# Editing a minibinder against glutaredoxin-C4

The target is chloroplastic glutaredoxin-C4 from land plants (Embryophyta).

Target sequence: MGMAQSSSSSSRPSDSEQLEEPSKPVMALDKAKEIVASSPVVVFSKTYCPFCARVKRLLAELAASYKAVELDVESDGSELQSALADWTGQRTVPCVFIKGKHIGGCDDTMAMHKGGNLVPLLTEAGAIATPSL

Starting minibinder: QNKVLEEKIYVTEENFDEERERFIKLAKENGYIYEVFSDKIDGKPQFYLVIIDKESGKPVYQLMLYAYKNQ

The two are predicted to dock like this:
């Protein structure tokens, strides 16, 4: 009996469809978390975003594997971006996750690299293939 | 070929936030579909405003706002 009775206070009679389905914001948050868990590195992005291109270029130069989610192409991209904002406090792209941890945007990622911390984190996450000897 | 009109505008660090908000307000007032991107390069703010064509979904105009180096 794990029902949540803090239901929406809709005063309209067409409420039967709302009893069993999570709302769009809850579905988008769950999807964002699944995406973040699906890859060592996830970059929420837009195809025309110059700062997104910079992060992708850095990751490629480091030979890091990453998953890019293009929010301007995704049918639910705006819901995903709103969920990311609610979850992380960041409403901008690029929105970078490594090993499930929110790193931040372009400036944050670049700063982490300049500080010598990005490559070790990417290696620990398994995003950079280490030569085995 | 897509033709994206690009415009670079340089302002002072003091005026940067006001000019950013002015361009956002202009885009809203003209009913454009737009996206904005903000970050810092060497501690200086940068701002992009991209206008998206409603029918094609592709960018048609990009405003780039940079702060002057005042020293």
């Amino acid at each position: 009996m794990g029902m949540a009775q803090s239901s929406s206070s809709s005063s309209r009679p067409s409420d039967s469809e709302q009893l069993e389905e999570p709302s769009k914001p809850v579905m988008a948050l769950d999807k964002a978390k699944e995406i973040v868990a699906s890859s060592p590195v996830v970059v929420f992005s837009k195809t025309y975003c110059p700062f997104c291109a910079r992060v992708k270029r850095l990751l490629a130069e480091l030979a890091a594997s990453y998953k890019a989610v293009e929010l301007d192409v995704e049918s639910d991209g705006s819901e995903l971006q709103s969920a990311l904002a609610d979850w992380t406090g960041q409403r901008t792209v690029p929105c970078v996750f490594i090993k499930g941890k929110h790193i931040g945007g372009c400036d944050d990622t670049m700063a982490m690299h300049k500080g010598g911390n990005l490559v070790p984190l990417l290696t620990e996450a398994g995003a950079i293939a280490t030569p085995s000897l | 070929q897509n033709k994206v009109l690009e415009e670079k505008i340089y302002v002072t660090e003091e005026n940067f936030d006001e000019e950013r908000e002015r361009f956002i307000k202009l885009a809203k007032e003209n009913g454009y579909i737009y996206e904005v991107f903000s970050d810092k390069i060497d501690g200086k703010p940068q701002f992009y405003l991209v206008i998206i064509d409603k029918e094609s979904g592709k960018p048609v105009y990009q405003l780039m706002l940079y702060a002057y180096k005042n020293q």

Every structure and binding outcome here is computed rather than measured.

## Trial 1: S38G

The S38G variant is predicted to bind about as well as the starting design. The binder's Ser38, on strand 2, only grazes the target's Phe51, and glycine does the same, which suggests that the serine side chain adds little. A salt bridge appears between binder Asp42 and target Lys114, with no evident net benefit. The starting design remains the parent sequence, the one on which the next change is made.

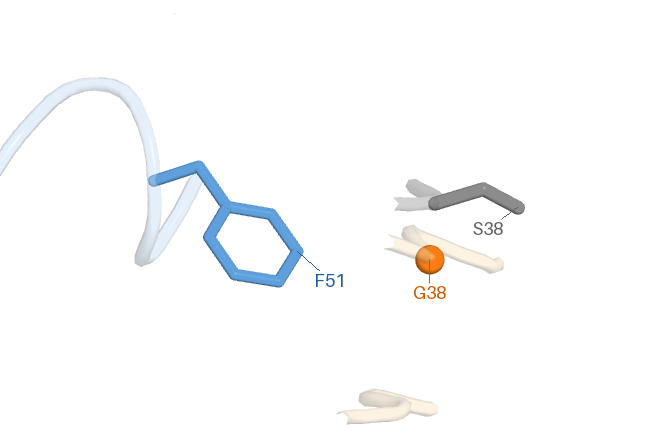
S38G beside target Phe51, with the old side chain in gray, the new one in orange and the target in blue. Each close-up shows one of several predicted models, with close polar atoms joined by dashes; some don't hold up in repeat predictions, and the text doesn't count them.

## Trial 2: F37L, D39M and K40S

The variant carrying F37L, D39M and K40S has lower predicted affinity than the parent sequence. Along the binder's strand 2, Phe37 normally nestles against target Tyr48, Cys49, Pro50, Phe51 and Val93. Binder Asp39 rests on target Phe51, and binder Lys40 skims target Asp107. The variant has no reliable bound structure. Leucine may cover the largely nonpolar patch less well than a phenyl ring, but any of these changes could be responsible, and none is kept.

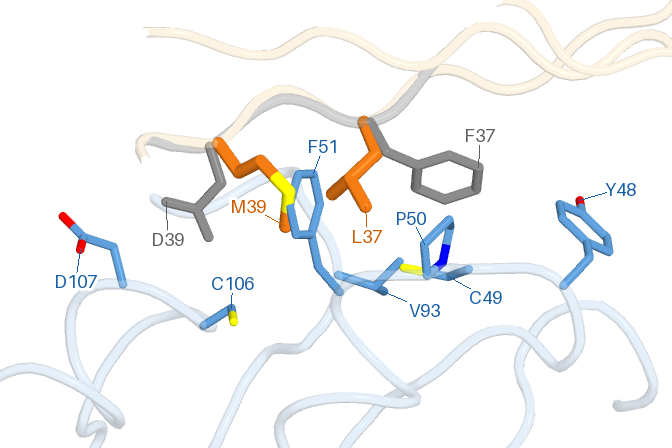
F37L and D39M laid onto the parent sequence's pose, near target Tyr48 to Phe51, Val93, Cys106 and Asp107.

## Trial 3: F37Y

F37Y is expected to weaken binding. Tyrosine keeps the binder's ring and adds only a hydroxyl, yet the complex can no longer be modelled with confidence. The patch around target Pro50, Phe51 and Val93 may lack either room or a hydrogen-bonding partner for that group. The binder keeps Phe37.

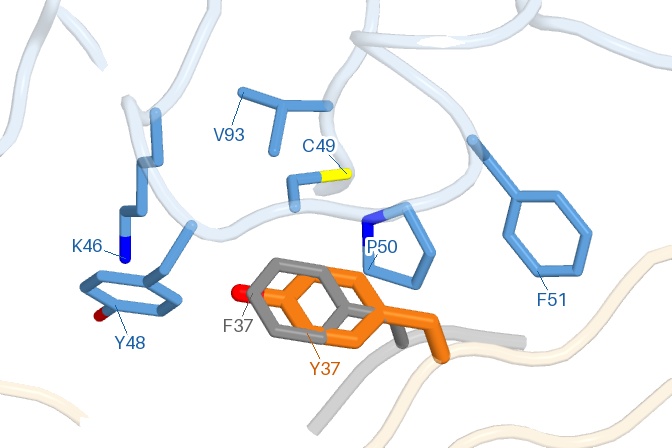
F37Y among target Lys46, Tyr48 to Phe51 and Val93.

## Trial 4: F37P

With F37P in place, predicted binding falls. The ring that lay against target Tyr48 to Phe51 and Val93 is gone, and the binder's placement becomes uncertain. Proline also lacks a backbone NH and fits poorly in most strands, so it may disturb strand 2 itself. The change is dropped.

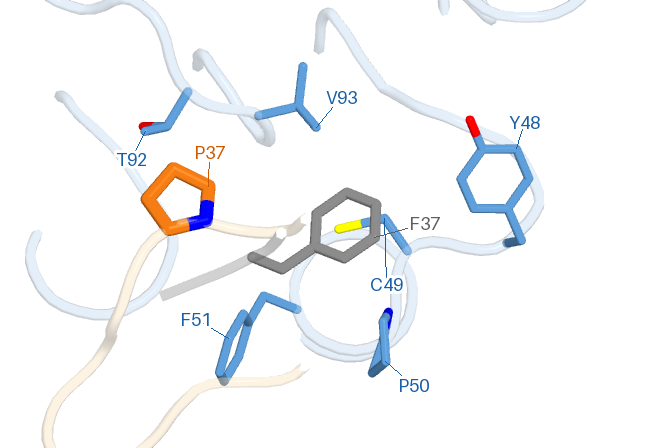
F37P overlaid on the parent sequence's pose, with target Tyr48 to Phe51, Thr92 and Val93.

## Trial 5: Y48F

Y48F probably tightens binding, according to the prediction. This is the binder's own Tyr48, on strand 3, and it leans on target Pro50 and Phe51. Phenylalanine keeps the same partners, so the contacts alone do not explain the gain. One plausible reading is that a ring without a hydroxyl is easier to bury against nonpolar neighbours. Y48F joins the parent sequence.

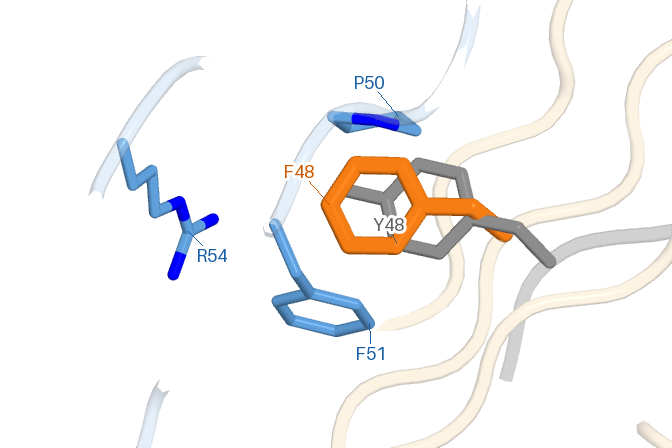
The binder's Y48F next to target Pro50, Phe51 and Arg54.

## Trial 6: F37H, F48G and Y66E

Putting F37H, F48G and Y66E on the binder sharply decreases computed affinity. Both binder rings that meet target Pro50 and Phe51 are affected: Phe37 becomes smaller and more polar, and Phe48 loses its side chain. The binder's Tyr66, on strand 4, only brushes target Arg54 before the change. No dependable pose emerges. Lost nonpolar contact is a likely cause, though the effects cannot be separated, and the parent sequence stands.

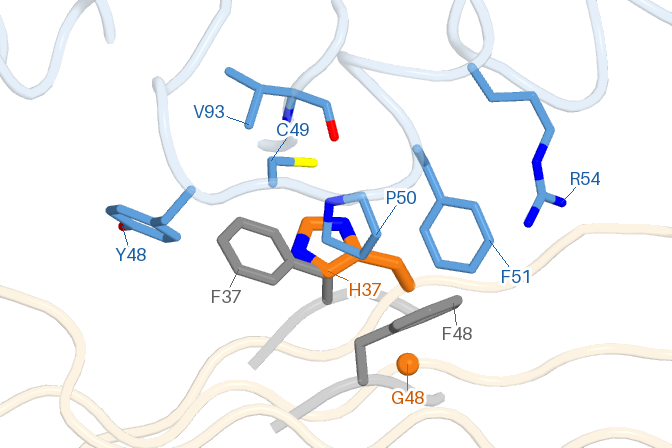
F37H and F48G facing target Tyr48 to Phe51, Arg54 and Val93.

## Trial 7: T12P, F37M and S38P

Together, T12P, F37M and S38P are expected to weaken binding greatly. The binder's Thr12 lies in a loop with no steady target contact, and its Ser38 hardly reaches target Phe51, but proline can reshape a backbone wherever it sits. Methionine, meanwhile, replaces the binder's flat Phe37 ring with a flexible chain. Without a trustworthy model of the complex, a distorted fold and poorer packing are both possible. All three changes are discarded.

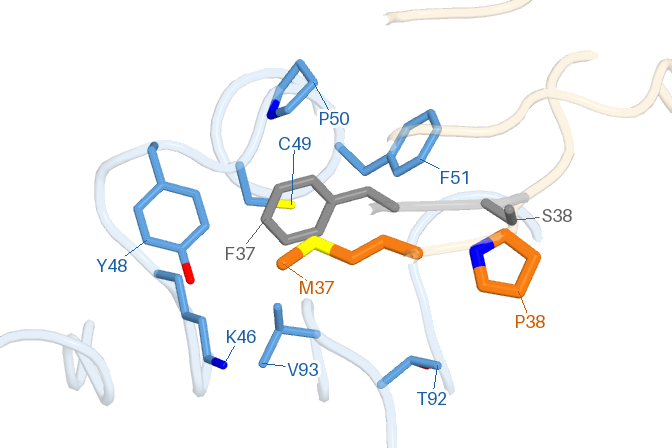
F37M and S38P near target Lys46, Tyr48 to Phe51, Thr92 and Val93.

## Trial 8: I41L, F48M and Q62Y

With I41L, F48M and Q62Y in place, predicted binding drops steeply. In the parent sequence, Ile41 on strand 2 sits against target Cys106 and Asp107. Binder Phe48 covers target Pro50 and Phe51, while binder Gln62 on strand 4 lightly touches target Tyr48 and Pro50. The variant cannot be placed confidently. Leucine and methionine are still hydrophobic, so shape may matter here, although the bulky new tyrosine could equally be at fault. Nothing carries forward.

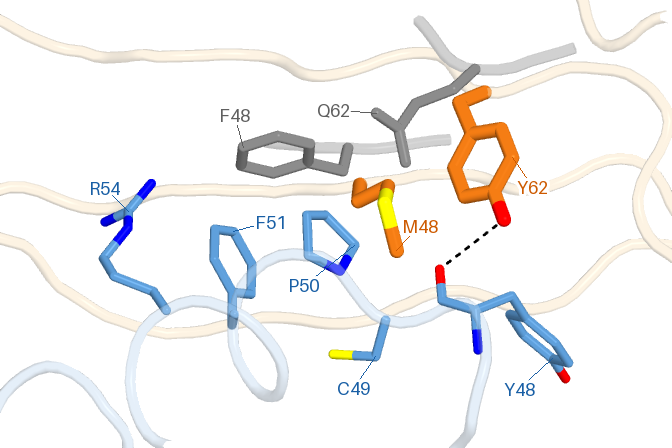
F48M and Q62Y alongside target Tyr48 to Phe51 and Arg54.

## Trial 9: I41M

In predicted binding, I41M is probably indistinguishable from the parent sequence. The binder's Ile41 contacts target Cys106 and Asp107, whereas methionine lies against target Arg54 instead. One contact seems to compensate for the other, and Ile41 stays.

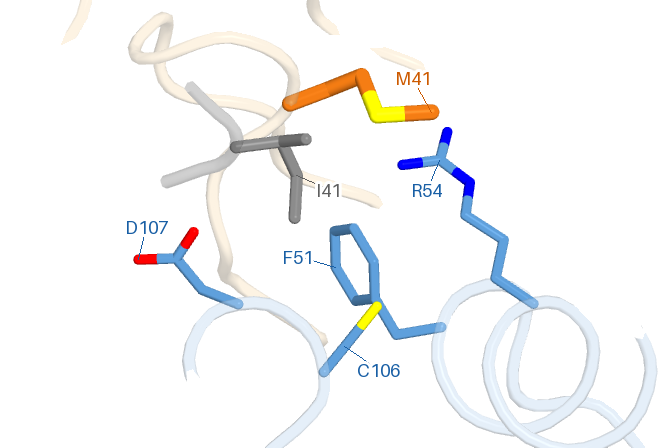
I41M with target Phe51, Arg54, Cys106 and Asp107.

## Trial 10: F37W, S38I and Q62W

The variant with F37W, S38I and Q62W shows decreased computed affinity. All three binder side chains grow: one in the patch formed by target Tyr48 to Phe51 and Val93, and two at positions that only skirt it. Crowding is a reasonable guess, but the bound arrangement is too uncertain to show where it might occur. The parent sequence is unchanged.

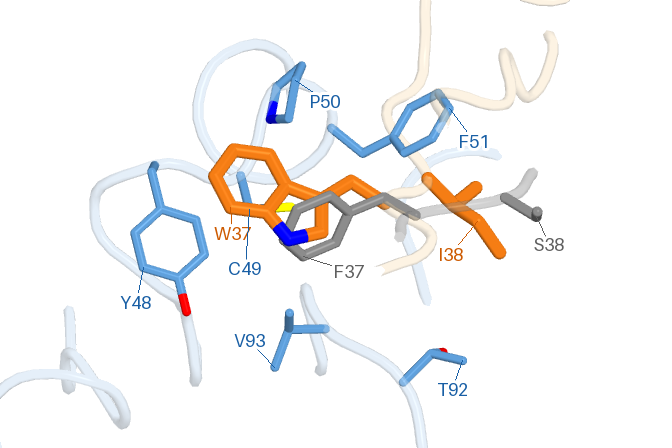
F37W and S38I superimposed on the parent sequence's pose, by target Tyr48 to Phe51, Thr92 and Val93.

## Trial 11: I41K

I41K is expected to reduce affinity. Because binder Ile41 lies against target Cys106 and Asp107, lysine might seem a natural partner for the aspartate, but no reliable pose supports such a pairing. Methionine is tolerated here, which suggests that this position prefers a nonpolar side chain to a positive charge. Isoleucine is retained.

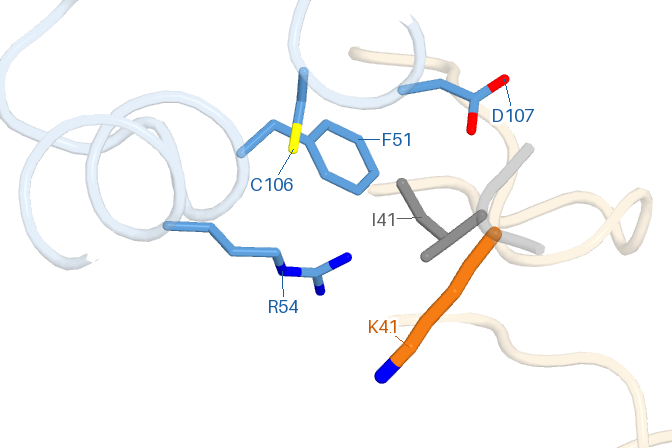
I41K near target Phe51, Arg54, Cys106 and Asp107.

## Trial 12: S38M, D39T and K40E

With S38M, D39T and K40E on strand 2, modelled binding declines. Of the binder residues replaced, Asp39 is the most involved: it touches target Phe51 and Asp107 and hydrogen bonds to the Asp107 backbone, despite their like charges. Threonine may lose that bond, and Glu40 could bring another negative charge toward target Asp107. The variant's structure is too doubtful to confirm either idea, and the changes are set aside.

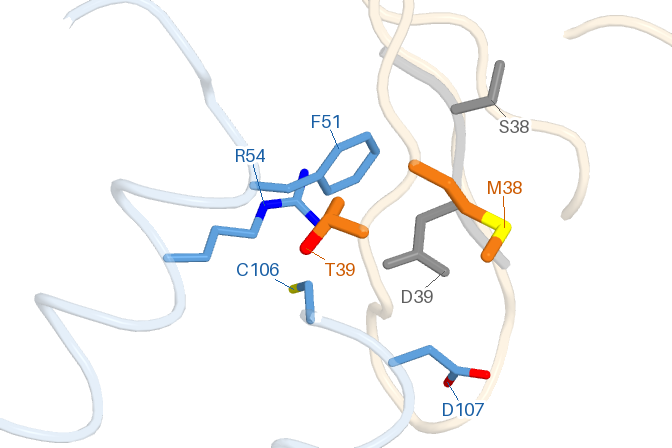
D39T and S38M laid onto the parent sequence's pose, with target Phe51, Arg54, Cys106 and Asp107.

## Trial 13: F37D

The F37D variant is predicted to bind far more loosely than the parent sequence. A short, charged side chain replaces the binder ring that spans target Tyr48 to Phe51 and Val93, and no convincing complex results. Aspartate probably gives up that packing while also being costly to pull out of water. Phe37 stays.

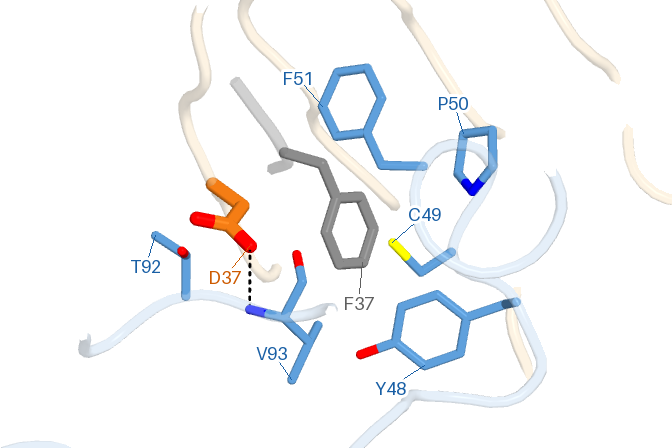
F37D among target Tyr48 to Phe51, Thr92 and Val93.

## Trial 14: Y10E, D39E and P59M

Combining Y10E, D39E and P59M on the binder greatly increases predicted affinity. Glu39, one carbon longer than aspartate, keeps the contact with target Phe51, now rests on Cys106, and hydrogen bonds to the backbones of both Cys106 and Asp107. Its charge also no longer sits close to that of target Asp107.

In a binder loop, Met59 meets target Tyr48 as proline did, while position 10 on strand 1 has no steady target contact before or after. Elsewhere, binder Gln62 settles onto target Pro50, and binder Asp42 comes near the like charge of target Asp107. Glu39 offers an appealing explanation, but this trial does not isolate it. All three changes enter the parent sequence.

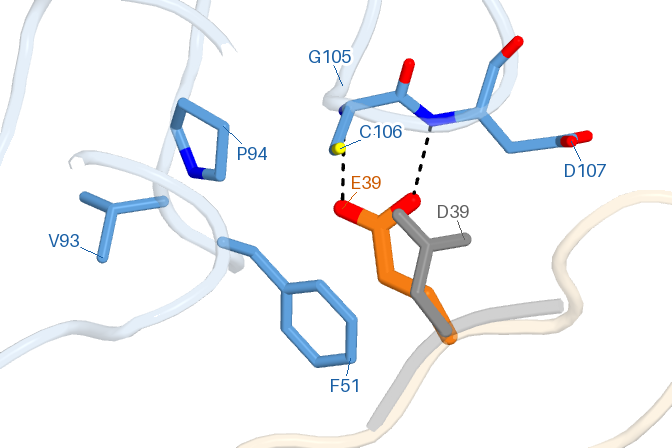
D39E beside target Phe51, Val93, Pro94 and Gly105 to Asp107.

## Trial 15: E39D, I52F and Q62K

E39D, I52F and Q62K are together expected to weaken binding severely. The binder's restored Asp39 still hydrogen bonds to the backbones of target Cys106 and Asp107, but it loses the packing against Cys106 and again approaches the charge of Asp107. Any advantage of glutamate may therefore lie more in packing and charge spacing than in those bonds.

On strand 3, binder Phe52 contacts target Tyr48 as isoleucine did, while binder Lys62 only grazes target Pro50. The binder's Ile41 and Asp42 also draw away from target Asp107. The loss cannot be assigned to one change, and none is adopted.

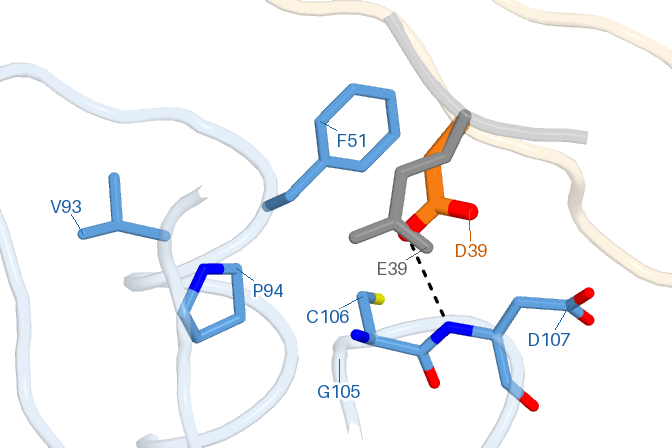
E39D with target Phe51, Val93, Pro94 and Gly105 to Asp107.

## Trial 16: F48M

With F48M alone, computed binding falls sharply. The binder's Phe48 lies against target Pro50, Phe51 and Arg54 in the parent sequence, and methionine leaves the pose unresolved. Hydrophobicity is apparently not enough: a rigid, flat ring may suit the target's proline and phenyl rings better than a flexible chain does. Phe48 is kept.

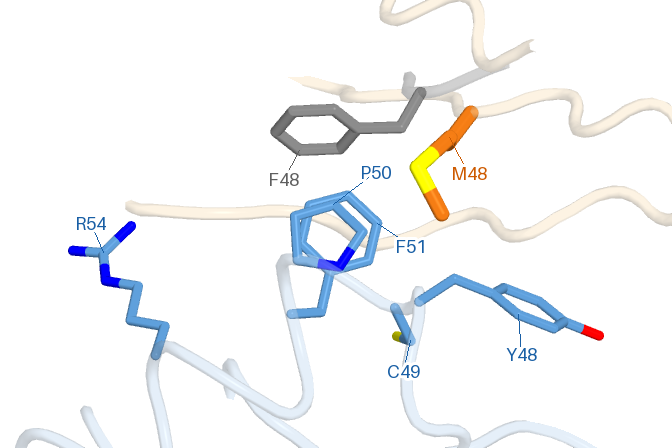
F48M opposite target Tyr48 to Phe51 and Arg54.

## Trial 17: M59R

The prediction for M59R is much looser binding. The binder's Met59 rests on target Tyr48, and with arginine there the complex has no dependable structure. Arginine can stack on aromatic rings, but this spot seems to prefer an uncharged side chain, as both methionine and the original proline are. Met59 remains.

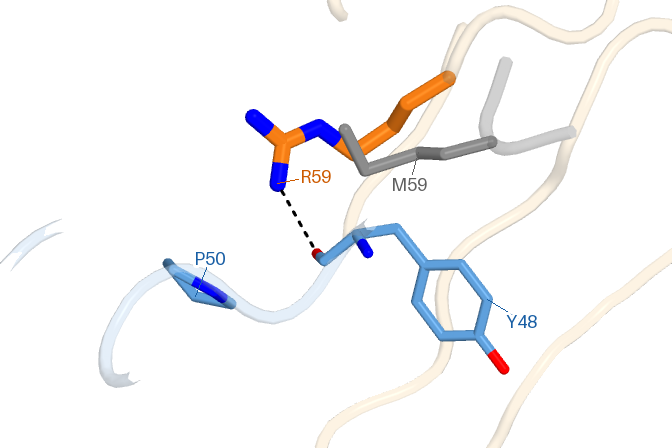
M59R near target Tyr48 and Pro50.

## Trial 18: Q46E

The Q46E variant has higher modelled affinity than the parent sequence. The binder's Gln46, on strand 3, touches target Phe51 and hydrogen bonds to Arg54. Glutamate has nearly the same shape, so it preserves the packing while turning the hydrogen bond into a salt bridge, the likely source of the gain. Binder Ile41 also picks up contact with target Cys106, and binder Asp42 no longer crowds the charge of target Asp107. Q46E is carried forward.

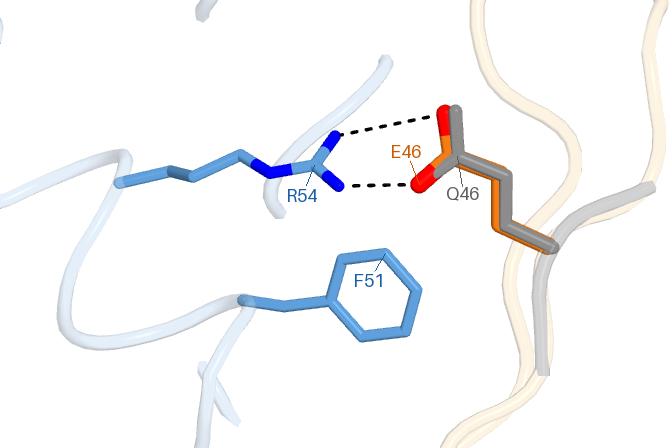
Q46E beside target Phe51 and Arg54.

## Trial 19: E35D, F37Q and M59I

The combination of E35D, F37Q and M59I is expected to weaken binding greatly. The binder's Glu35, on strand 2, forms a salt bridge with target Lys46 and a hydrogen bond with Tyr48, both of which a shorter aspartate may struggle to reach. Glutamine puts a polar group in place of the binder's Phe37 ring, and isoleucine alters the shape offered to target Tyr48. The variant has no reliable pose, and its changes cannot be weighed separately. The parent sequence stands.

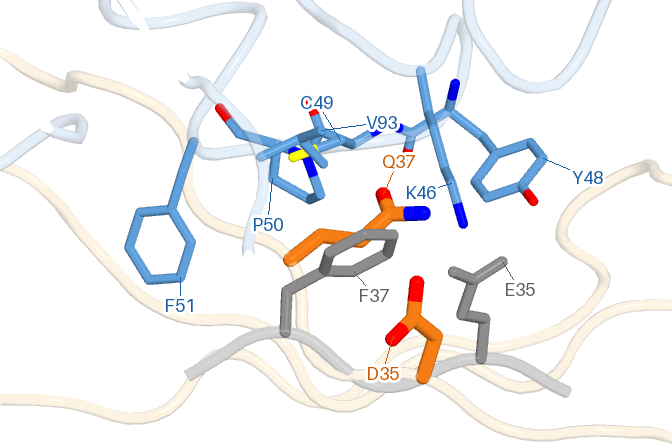
F37Q and E35D overlaid on the parent sequence's pose, with target Lys46, Tyr48 to Phe51 and Val93.

## The resulting design

The best design overall carries Y10E, D39E, Q46E, Y48F and P59M. It is predicted to bind far better than the starting minibinder, and its interface is modelled with confidence.

Final sequence: QNKVLEEKIEVTEENFDEERERFIKLAKENGYIYEVFSEKIDGKPEFFLVIIDKESGKMVYQLMLYAYKNQ

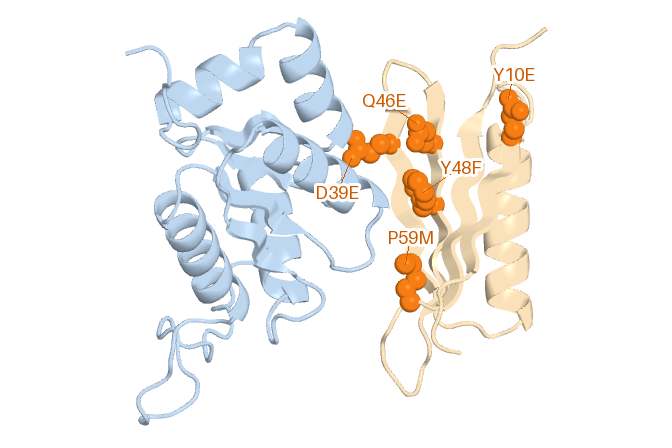
The whole final complex, with the target in pale blue, the binder in pale orange and the side chains that differ from the start as orange spheres.

## What this target wants from a binder

The predictions favor phenylalanine at binder positions 37 and 48, covering the target's Pro50 and Phe51. Phe37 also reaches target Tyr48, Cys49 and Val93, and every variant that replaces it fares worse, even one that merely adds a hydroxyl. At binder position 48, phenylalanine beats tyrosine and does far better than methionine. Nearby, the binder's nonpolar Val50, Ile52 and Met59 gather on target Tyr48, and its Gln62 rests on target Pro50.

Around that core, the predictions favor acidic side chains that can reach a partner. Binder Glu35 pairs with target Lys46, binder Glu46 with target Arg54, and binder Asp42 with target Lys114, while binder Glu39 hydrogen bonds to the backbone of target Cys106 and Asp107. Of these, only Glu46 has its benefit shown by a single change. Binder position 41 accepts either isoleucine or methionine.

The predictions argue against positive charge at binder positions 41 and 59, proline or aspartate at position 37, and giving up either central ring. More tentatively, they discourage a short aspartate at position 39, which leaves its charge close to the target's Asp107.